Engineer: The target is the Pyridoxamine 5'-phosphate oxidase putative domain-containing protein from Desulfobacterales.

Target sequence: MAVIPDIALDILAEPKSVKMVGTVNNEGVPNVVIISTISVLTPEKIAFADICLGKTKANLKQNGKLTITVIGSEKKAYQIKCKFIHFDKKTPIFGLWHEPIYQKTMMRLKAVAIANVIEVTEAGLDL

Starting minibinder: QDFFEFLLNFDFSSLTGKEKLKSFAKRVIRFAKKQKNKRRRRSILAAVLSILRLYDNEDAEEGEEYLTRKFEKLLEN

Predicted complex (target, then binder):
């Protein structure tokens, strides 16, 4: 079992970091989207908003596989391989996210996706 | 108790007034001080910053600035 290392946590905390989610369907077709709501809950558990996930949601329902790439300043990047657990509506995190997301987007938060961290690898390119 | 469980037990109705998000940040700092594991403290900072940034208002910006300043001391080796 893996934890998100301190450097990757710092990158996730940067205001301008880019956060992407890669998923795959059962036929092997990949999908990659930017998801700015990616947040850590613990060093072993992450969450992100389901507003209009589309193919990402469909792929997660099929096999639960996802990888997060976070890209920070200074050309540092990390890949965070995860296993999707479930969509959550019961916890206060849903309530905390619902109002501000609606204010910004005029779209309803449908759920909070919860996933466990499996593996973390450095993926930065130092050119 | 991890941050997820902290949120489950947090009474959000106790946050009132014009500085409610800054007050939330202060409560988070108190929780973070109880965490012995530095990595867990870092994850709390990342989580709360992501929450505050959703609000995009002055109260949230003050809360974010407060958190960042206080956590610099809490995260020193």
């Amino acid at each position: 079992m893996a934890v998100i290392p301190d450097i990757a946590l710092d990158i996730l905390a940067e205001p301008k970091s880019v956060k992407m989610v890669g998923t795959v369907n059962n036929e092997g077709v990949p999908n990659v989207v930017i998801i700015s709501t990616i947040s850590v809950l613990t060093p072993e558990k992450i969450a992100f908003a389901d507003i209009c996930l589309g193919k990402t949601k469909a792929n997660l329902k099929q096999n639960g596989k996802l990888t997060i790439t976070v890209i920070g300043s200074e050309k540092k990047a990390y890949q965070i391989k995860c296993k999707f657990i479930h969509f959550d509506k019961k916890t206060p995190i849903f309530g905390l996210w619902h109002e501000p997301i609606y204010q910004k987007t005029m779209m309803r938060l449908k759920a909070v996706a919860i996933a466990n961290v499996i593996e973390v690898t450095e993926a930065g390119l130092d050119l | 108790q991890d941050f997820f469980e902290f949120l489950l037990n947090f009474d959000f109705s106790s946050l009132t007034g014009k500085e409610k998000l800054k007050s939330f940040a202060k409560r988070v700092i108190r929780f973070a001080k109880k965490q012995k594991n530095k990595r867990r403290r870092r994850s709390i900072l990342a989580a709360v910053l992501s929450i505050l940034r959703l609000y995009d208002n002055e109260d949230a910006e003050e809360g974010e600035e407060y958190l960042t300043r206080k956590f610099e001391k809490l995260l020193e080796n």

Analyst: Each effect reflects how a structure prediction model rates the interface, so structures and outcomes alike are computed, not measured.

Engineer: The first round changes the binder by Leu8→Glu/Arg53→Lys/Leu54→Val. What happens?

Analyst: The predicted effect is strongly negative. Originally, Leu8 in binder helix 1 touches target Thr91. In helix 3, Arg53 hydrogen-bonds to the backbone of target Ala13, while Leu54 rests against target Trp97 and Pro100. The variant cannot be placed reliably, so the responsible substitution is unclear.

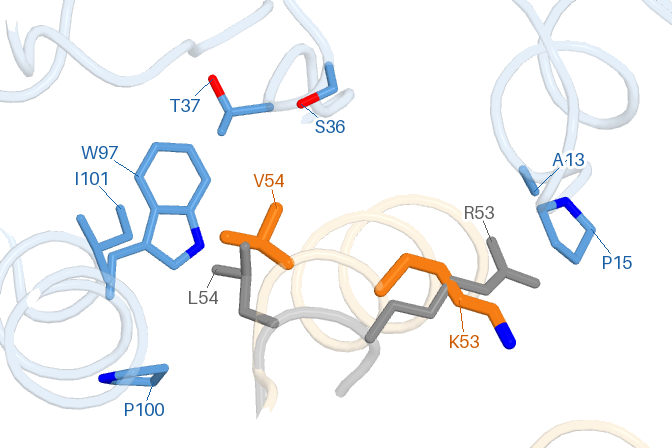
Leu54→Val/Arg53→Lys near target Ala13, Trp97 and Pro100, with old side chains gray, new ones orange and target residues blue. Only one of the repeated predictions is pictured each time, with dashes for its possible hydrogen bonds; the text goes by what most predictions agree on, which may be fewer bonds.

Engineer: What about Asp2→Ser/Arg53→Glu?

Analyst: The calculation heavily disfavors it. Asp2, in the binder's opening loop, lies against target Thr42. Glutamate at 53 cannot donate arginine's hydrogen bond to the target backbone, a possible cost, though no dependable complex emerges to confirm it.

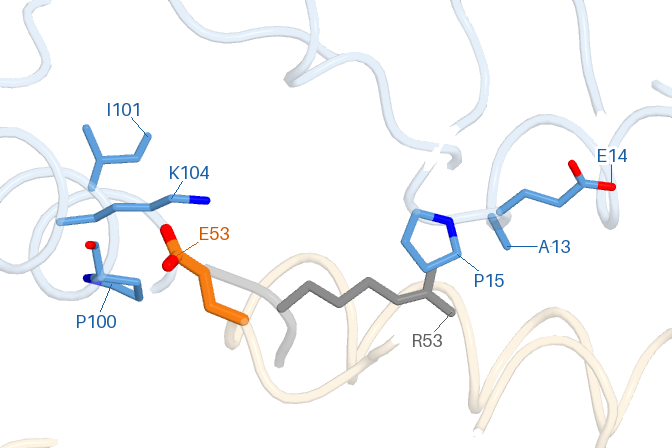
Arg53→Glu beside target Ala13, Pro15 and Lys104.

Engineer: And Leu8→Asp/Arg42→Asn/Ser43→Asn?

Analyst: It is much less likely to bind, by the model. In binder helix 3, Arg42 forms salt bridges with target Asp6 and Asp10, and Ser43 nestles against target Leu9, Thr42 and Pro43. The new pose is uncertain, but asparagines would plausibly forfeit that charge pairing and crowd the neighboring spot.

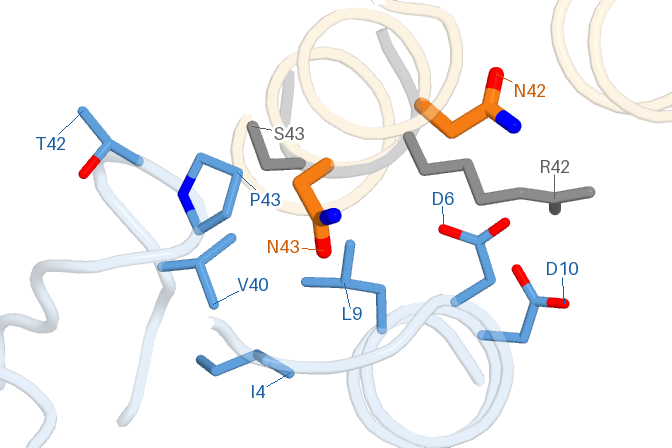
Ser43→Asn/Arg42→Asn, overlaid on the earlier pose, near target Asp6, Asp10 and Pro43.

Engineer: How does Phe3→Tyr/Phe4→Trp fare in helix 1?

Analyst: It is predicted to be very damaging. Binder Phe3 only grazes target Leu41, whereas Phe4 sits against both Leu41 and Ile93. Larger, more polar rings may suit this greasy patch poorly, though the model finds no convincing arrangement to inspect.

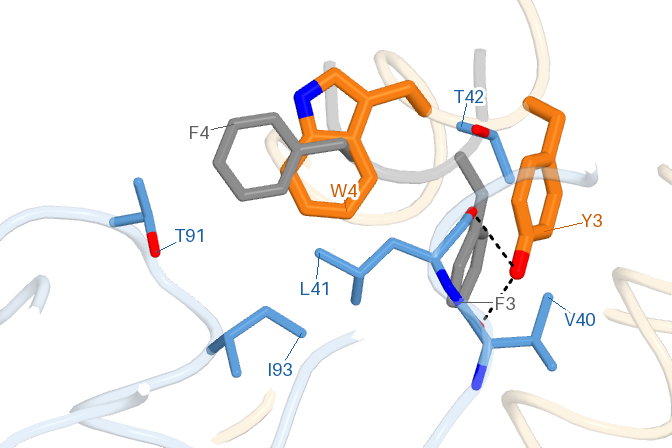
Phe4→Trp/Phe3→Tyr near target Leu41 and Ile93.

Engineer: What does Arg39→Lys/Arg40→Glu/Ala47→Ile do to helix 3?

Analyst: It is expected to reduce affinity sharply. Binder Arg39 pairs with target Asp6, Arg40 pairs with target Glu44, and Ala47 touches target Val40. The variant's placement is unresolved. Glu40 would turn attraction into repulsion, but the other substitutions may contribute.

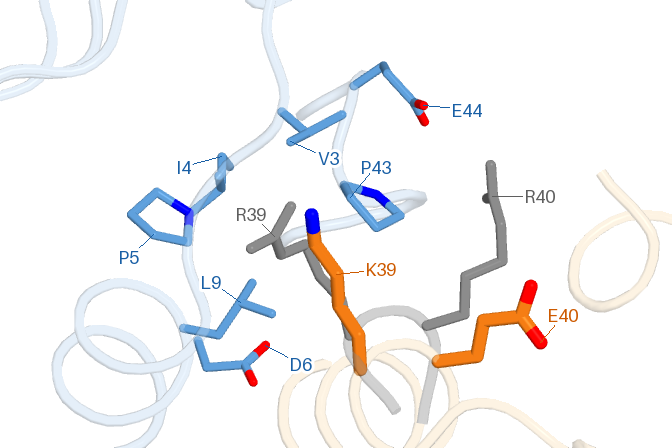
Arg39→Lys/Arg40→Glu near target Asp6, Pro43 and Glu44.

Engineer: What about Asp11→Lys alone?

Analyst: The predicted effect is positive, making it the current lead. Neither side chain at this binder loop position holds a steady target contact. Elsewhere, Arg53 gains a hydrogen bond to the backbone of target Glu14, while Leu8 leaves target Thr91 and Phe12 leaves target Pro92. The contacts offer no clear explanation.

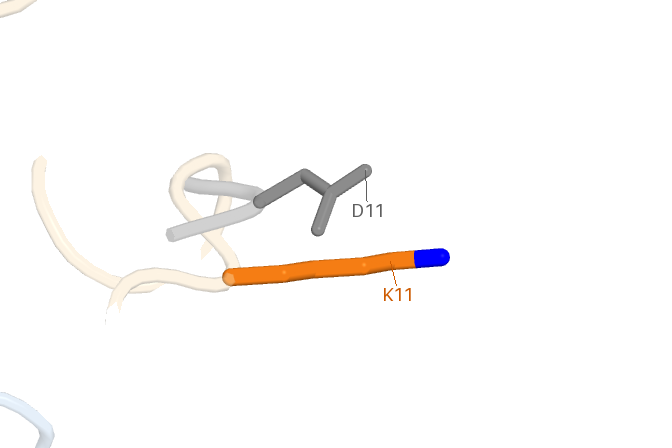
Asp11→Lys, with no target residue close enough to draw.

Engineer: With Lys11 in place, how does Ala46→Asp/Ala47→Ser/Leu49→Met compare?

Analyst: It is strongly disfavored by the calculation. In the current lead's helix 3, Ala46 meets target Ala13, Leu49 just brushes it, and Ala47 meets target Val40. Polar groups, especially aspartate, probably pay to shed water against this nonpolar surface, although the variant yields no trustworthy pose.

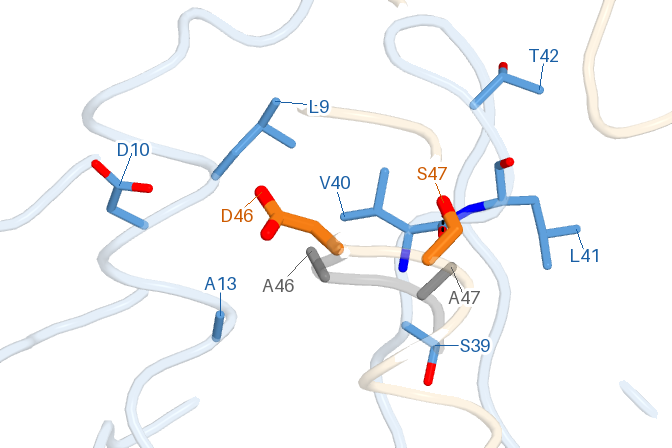
Ala46→Asp/Ala47→Ser near target Leu9, Ala13 and Val40.

Engineer: And Phe4→Ala/Arg42→Lys/Leu54→Val?

Analyst: The model rates this far less likely to bind, and cannot settle on a placement. Alanine would give up much of binder Phe4's coverage of target Leu41, Thr91 and Ile93. Lysine keeps Arg42's charge but may bridge two aspartates less well than arginine's broad tip. Val54's share is unknown.

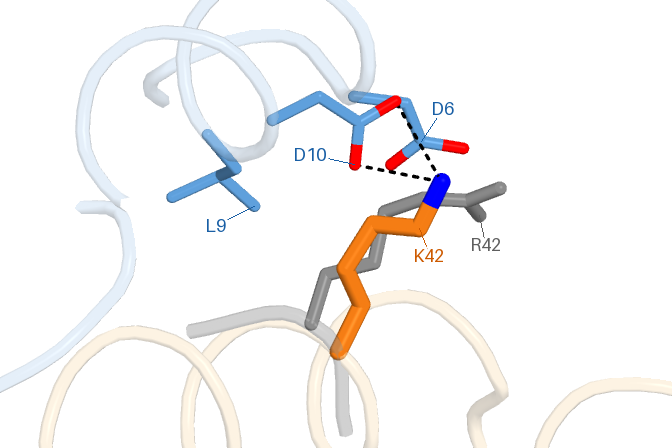
Arg42→Lys facing target Asp6, Leu9 and Asp10.

Engineer: What follows from Asp2→His/Phe4→Tyr/Ser14→Ala/Arg42→Glu?

Analyst: A large reduction in affinity is expected. Binder Ser14, in a loop, hardly reaches target Glu99. Likelier suspects are a glutamate facing target Asp6 and Asp10 and a tyrosine hydroxyl near target Leu41 and Ile93. Without a credible pose, both remain inferences.

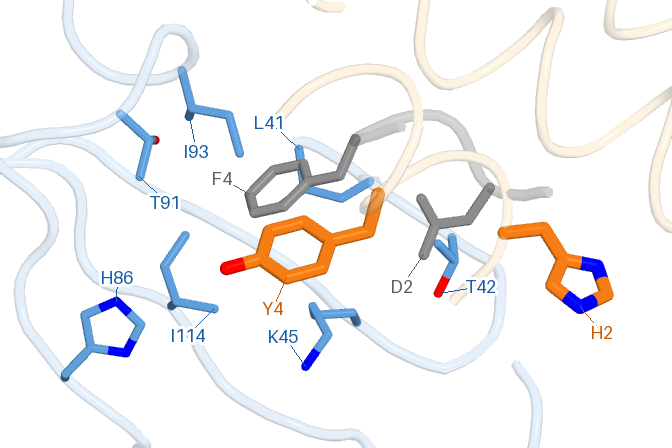
Phe4→Tyr/Asp2→His near target Leu41, Thr42 and Ile93.

Engineer: How about Leu8→Lys/Ser43→Ala/Ala46→Val?

Analyst: This is predicted to be advantageous and becomes the current lead. Where binder Ala46 touched only target Ala13, valine reaches Leu9, Leu12, Ala13 and Val40, apparently filling a hydrophobic hollow. Ala43 keeps target Pro43 but releases Leu9, and Lys8 loses leucine's contact with target Pro92. Valine is the tempting explanation, though it is not tested alone.

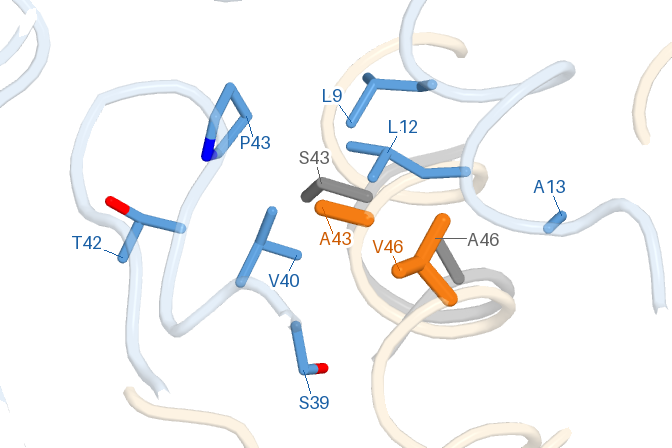
Ala46→Val/Ser43→Ala among target Leu9, Leu12, Ala13, Val40 and Pro43.

Engineer: Building on that, what does Ala47→Val/Leu54→Phe give?

Analyst: Its predicted effect is markedly negative. Binder Val47 closes onto target Val40, and Phe54 adds target Thr37 to leucine's partners Trp97, Pro100 and Ile101. However, binder Ser50 switches its hydrogen bond from target Ser39 to Trp97. The added bulk may shift helix 3 out of its preferred seat.

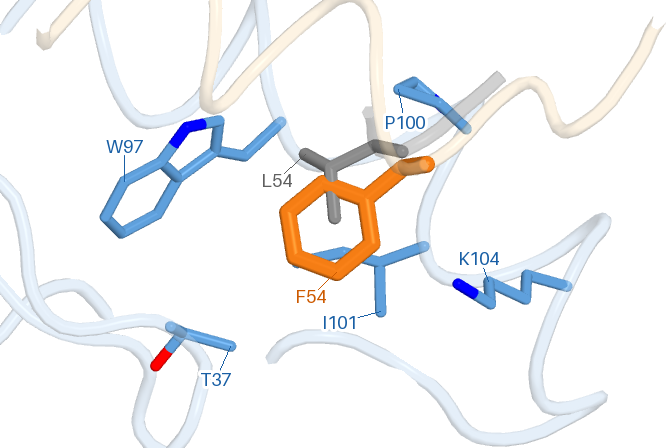
Leu54→Phe near target Thr37, Trp97, Pro100 and Ile101.

Engineer: And Arg42→Tyr/Ala47→Ser/Leu49→Glu/Tyr55→Met?

Analyst: The calculation weighs heavily against it, leaving the complex undefined. Tyrosine cannot reproduce binder Arg42's salt bridges, glutamate puts charge where Leu49 covers target Ala13, and methionine removes the ring lying on target Pro100. Any of these could matter.

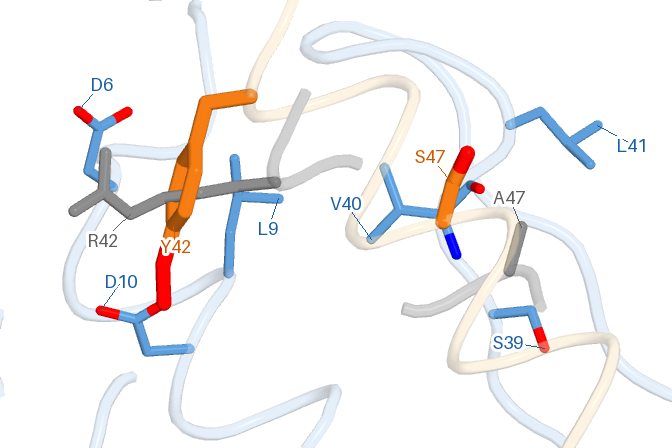
Arg42→Tyr/Ala47→Ser near target Asp6, Asp10 and Val40.

Engineer: What about Phe4→Met/Arg39→Gly/Arg53→Lys/Leu54→Val?

Analyst: It is expected to enhance affinity, and all four substitutions enter the current lead. Binder Met4 keeps target Leu41, Pro92 and Ile93, and Val54 keeps target Trp97, Pro100 and Ile101. Gly39 surrenders the salt bridge to target Asp6, and Lys53 loses arginine's hydrogen bonds. Meanwhile, binder Leu7 and Lys8 settle onto target Pro92. Smaller or more flexible side chains may let the helices seat better. Lys53 and Val54 both appeared in the first round, so their effect evidently depends on the accompanying changes.

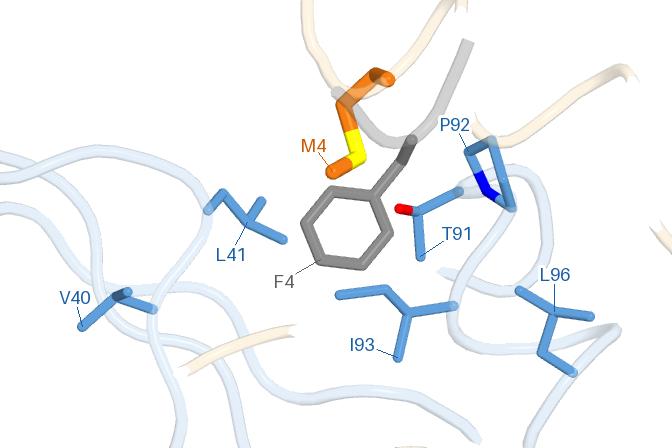
Phe4→Met near target Leu41, Pro92 and Ile93.

Engineer: From there, how does Gly39→Ile/Ala47→Thr do?

Analyst: It is predicted to be severely damaging. Binder Ile39 gains contact with target Val3 and Pro43, and Thr47 hydrogen-bonds to the backbone of target Val40. Yet binder Arg42 loses its salt bridge to target Asp6, and Met4 leaves target Ile93. The new contacts may come at the expense of a better overall fit.

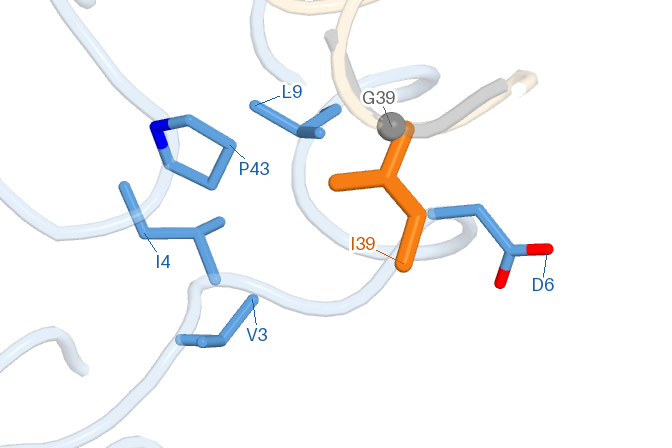
Gly39→Ile near target Val3, Asp6 and Pro43.

Engineer: And Asn9→Lys/Ala47→Leu?

Analyst: This pair is more likely to bind, by the model, and is carried forward. Binder Ala47 only skimmed target Ser39 and Val40, whereas leucine reaches target Ile93, which Met4 releases. Binder Lys53 gains a hydrogen bond to the backbone of target Pro15 and moves clear of the like-charged target Lys19. Position 9, in helix 1, has no lasting target contact either way, so leucine seems the likelier contributor.

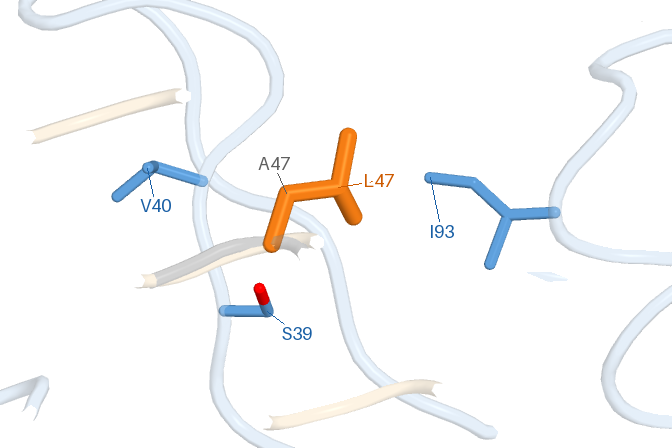
Ala47→Leu near target Ser39, Val40 and Ile93.

Engineer: What happens with Phe12→Tyr/Gly39→Ile/Ile51→Asp/Tyr55→Ser?

Analyst: The predicted effect is negative and large, with no reliable pose. In the current lead, the loop residue Phe12 lies against target Glu99 and Pro100. Binder Ile51 covers target Leu96, while Tyr55 hydrogen-bonds to Leu96's backbone and leans on Pro100. Aspartate and serine would probably strip away this hydrophobic cover.

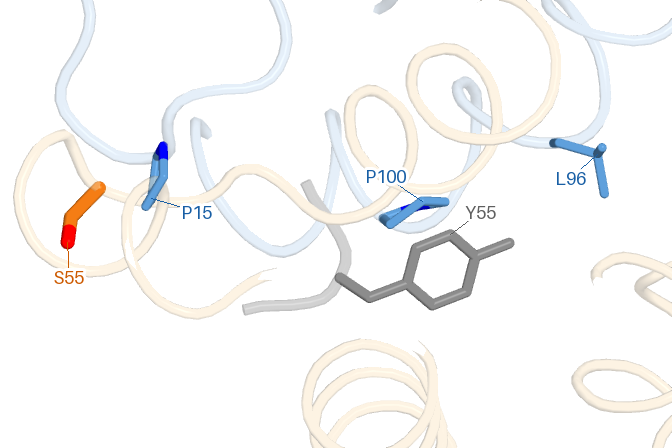
Tyr55→Ser, overlaid on the earlier pose, near target Leu96 and Pro100.

Engineer: How about Arg42→Leu/Lys53→Gln?

Analyst: Affinity is expected to fall steeply. Binder Leu42 still touches target Asp6, Leu9 and Asp10 but forms no salt bridges, and Gln53 loses the hydrogen bond to target Pro15. Shape alone seems insufficient here, though the two losses cannot be separated.

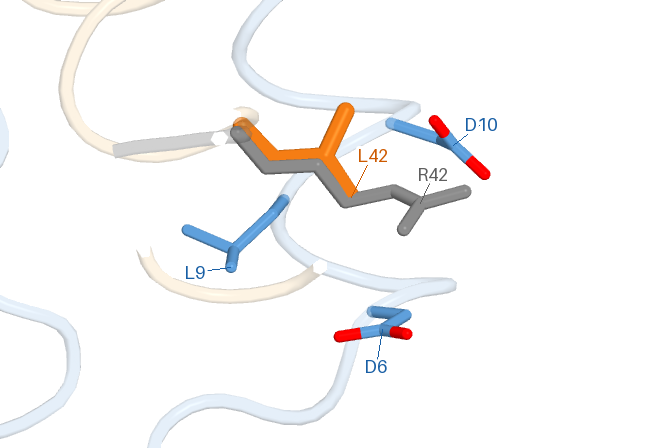
Arg42→Leu facing target Asp6, Leu9 and Asp10.

Engineer: And Met4→Leu/Lys8→His/Leu47→Val?

Analyst: The calculation strongly disfavors it. Binder Leu4 and His8 keep target Pro92, and Val47 keeps target Ile93, but position 4 loses target Leu41 and Lys53 again approaches target Lys19. These modest shifts only partly explain so large a drop.

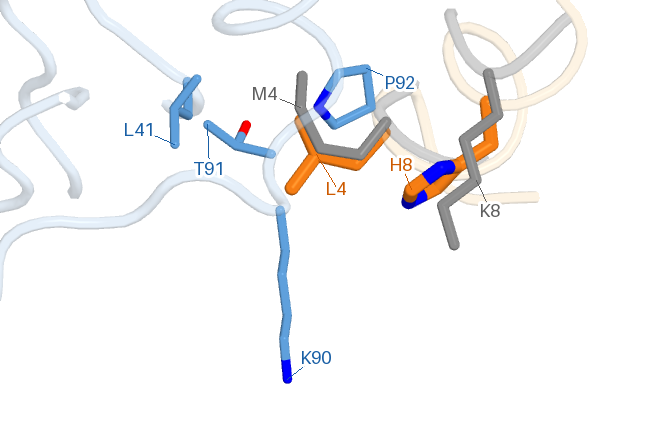
Met4→Leu/Lys8→His near target Leu41, Thr91 and Pro92.

Engineer: Which design comes out best overall?

Analyst: The one completed by Asn9→Lys/Ala47→Leu, which is predicted to be far more likely to bind than the start, with a confidently modelled interface. It carries Phe4→Met/Leu8→Lys/Asn9→Lys/Asp11→Lys/Arg39→Gly/Ser43→Ala/Ala46→Val/Ala47→Leu/Arg53→Lys/Leu54→Val.

Final sequence: QDFMEFLKKFKFSSLTGKEKLKSFAKRVIRFAKKQKNKGRRRAILVLVLSILKVYDNEDAEEGEEYLTRKFEKLLEN

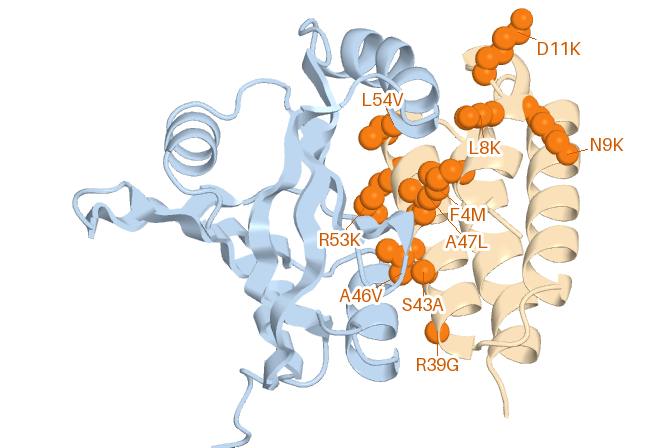
The final complex, with the target pale blue, the binder pale orange and side chains that differ from the start as orange spheres.

Engineer: What does this target want from a binder?

Analyst: The predictions favor a closely fitted hydrophobic face on binder helix 3, flanked by polar anchors. Val46 fills the space between target Leu9, Leu12, Ala13 and Val40, and Leu47 reaches target Ile93. Ile51, Val54 and Tyr55 cover the target helix bearing Leu96, Trp97 and Pro100. From helix 1, flexible Met4 spans target Leu41 and Pro92.

For the anchors, they favor arginine at binder position 42, facing target Asp6 and Asp10, since every variant replacing it fares much worse. Binder Ser50 hydrogen-bonds to target Ser39, and Lys53 to the target backbone at Pro15. The best design also has small residues at binder positions 39 and 43, and lysines at 8, 9 and 11.

They disfavor variants with acids at binder positions 8, 40, 42, 46, 49, 51 or 53, larger rings at 4, a ring at 54, or serine, threonine, valine or isoleucine at 47. Only Asp11→Lys is tested alone, so these preferences are inferred from combinations, and extra contacts do not guarantee better predicted binding.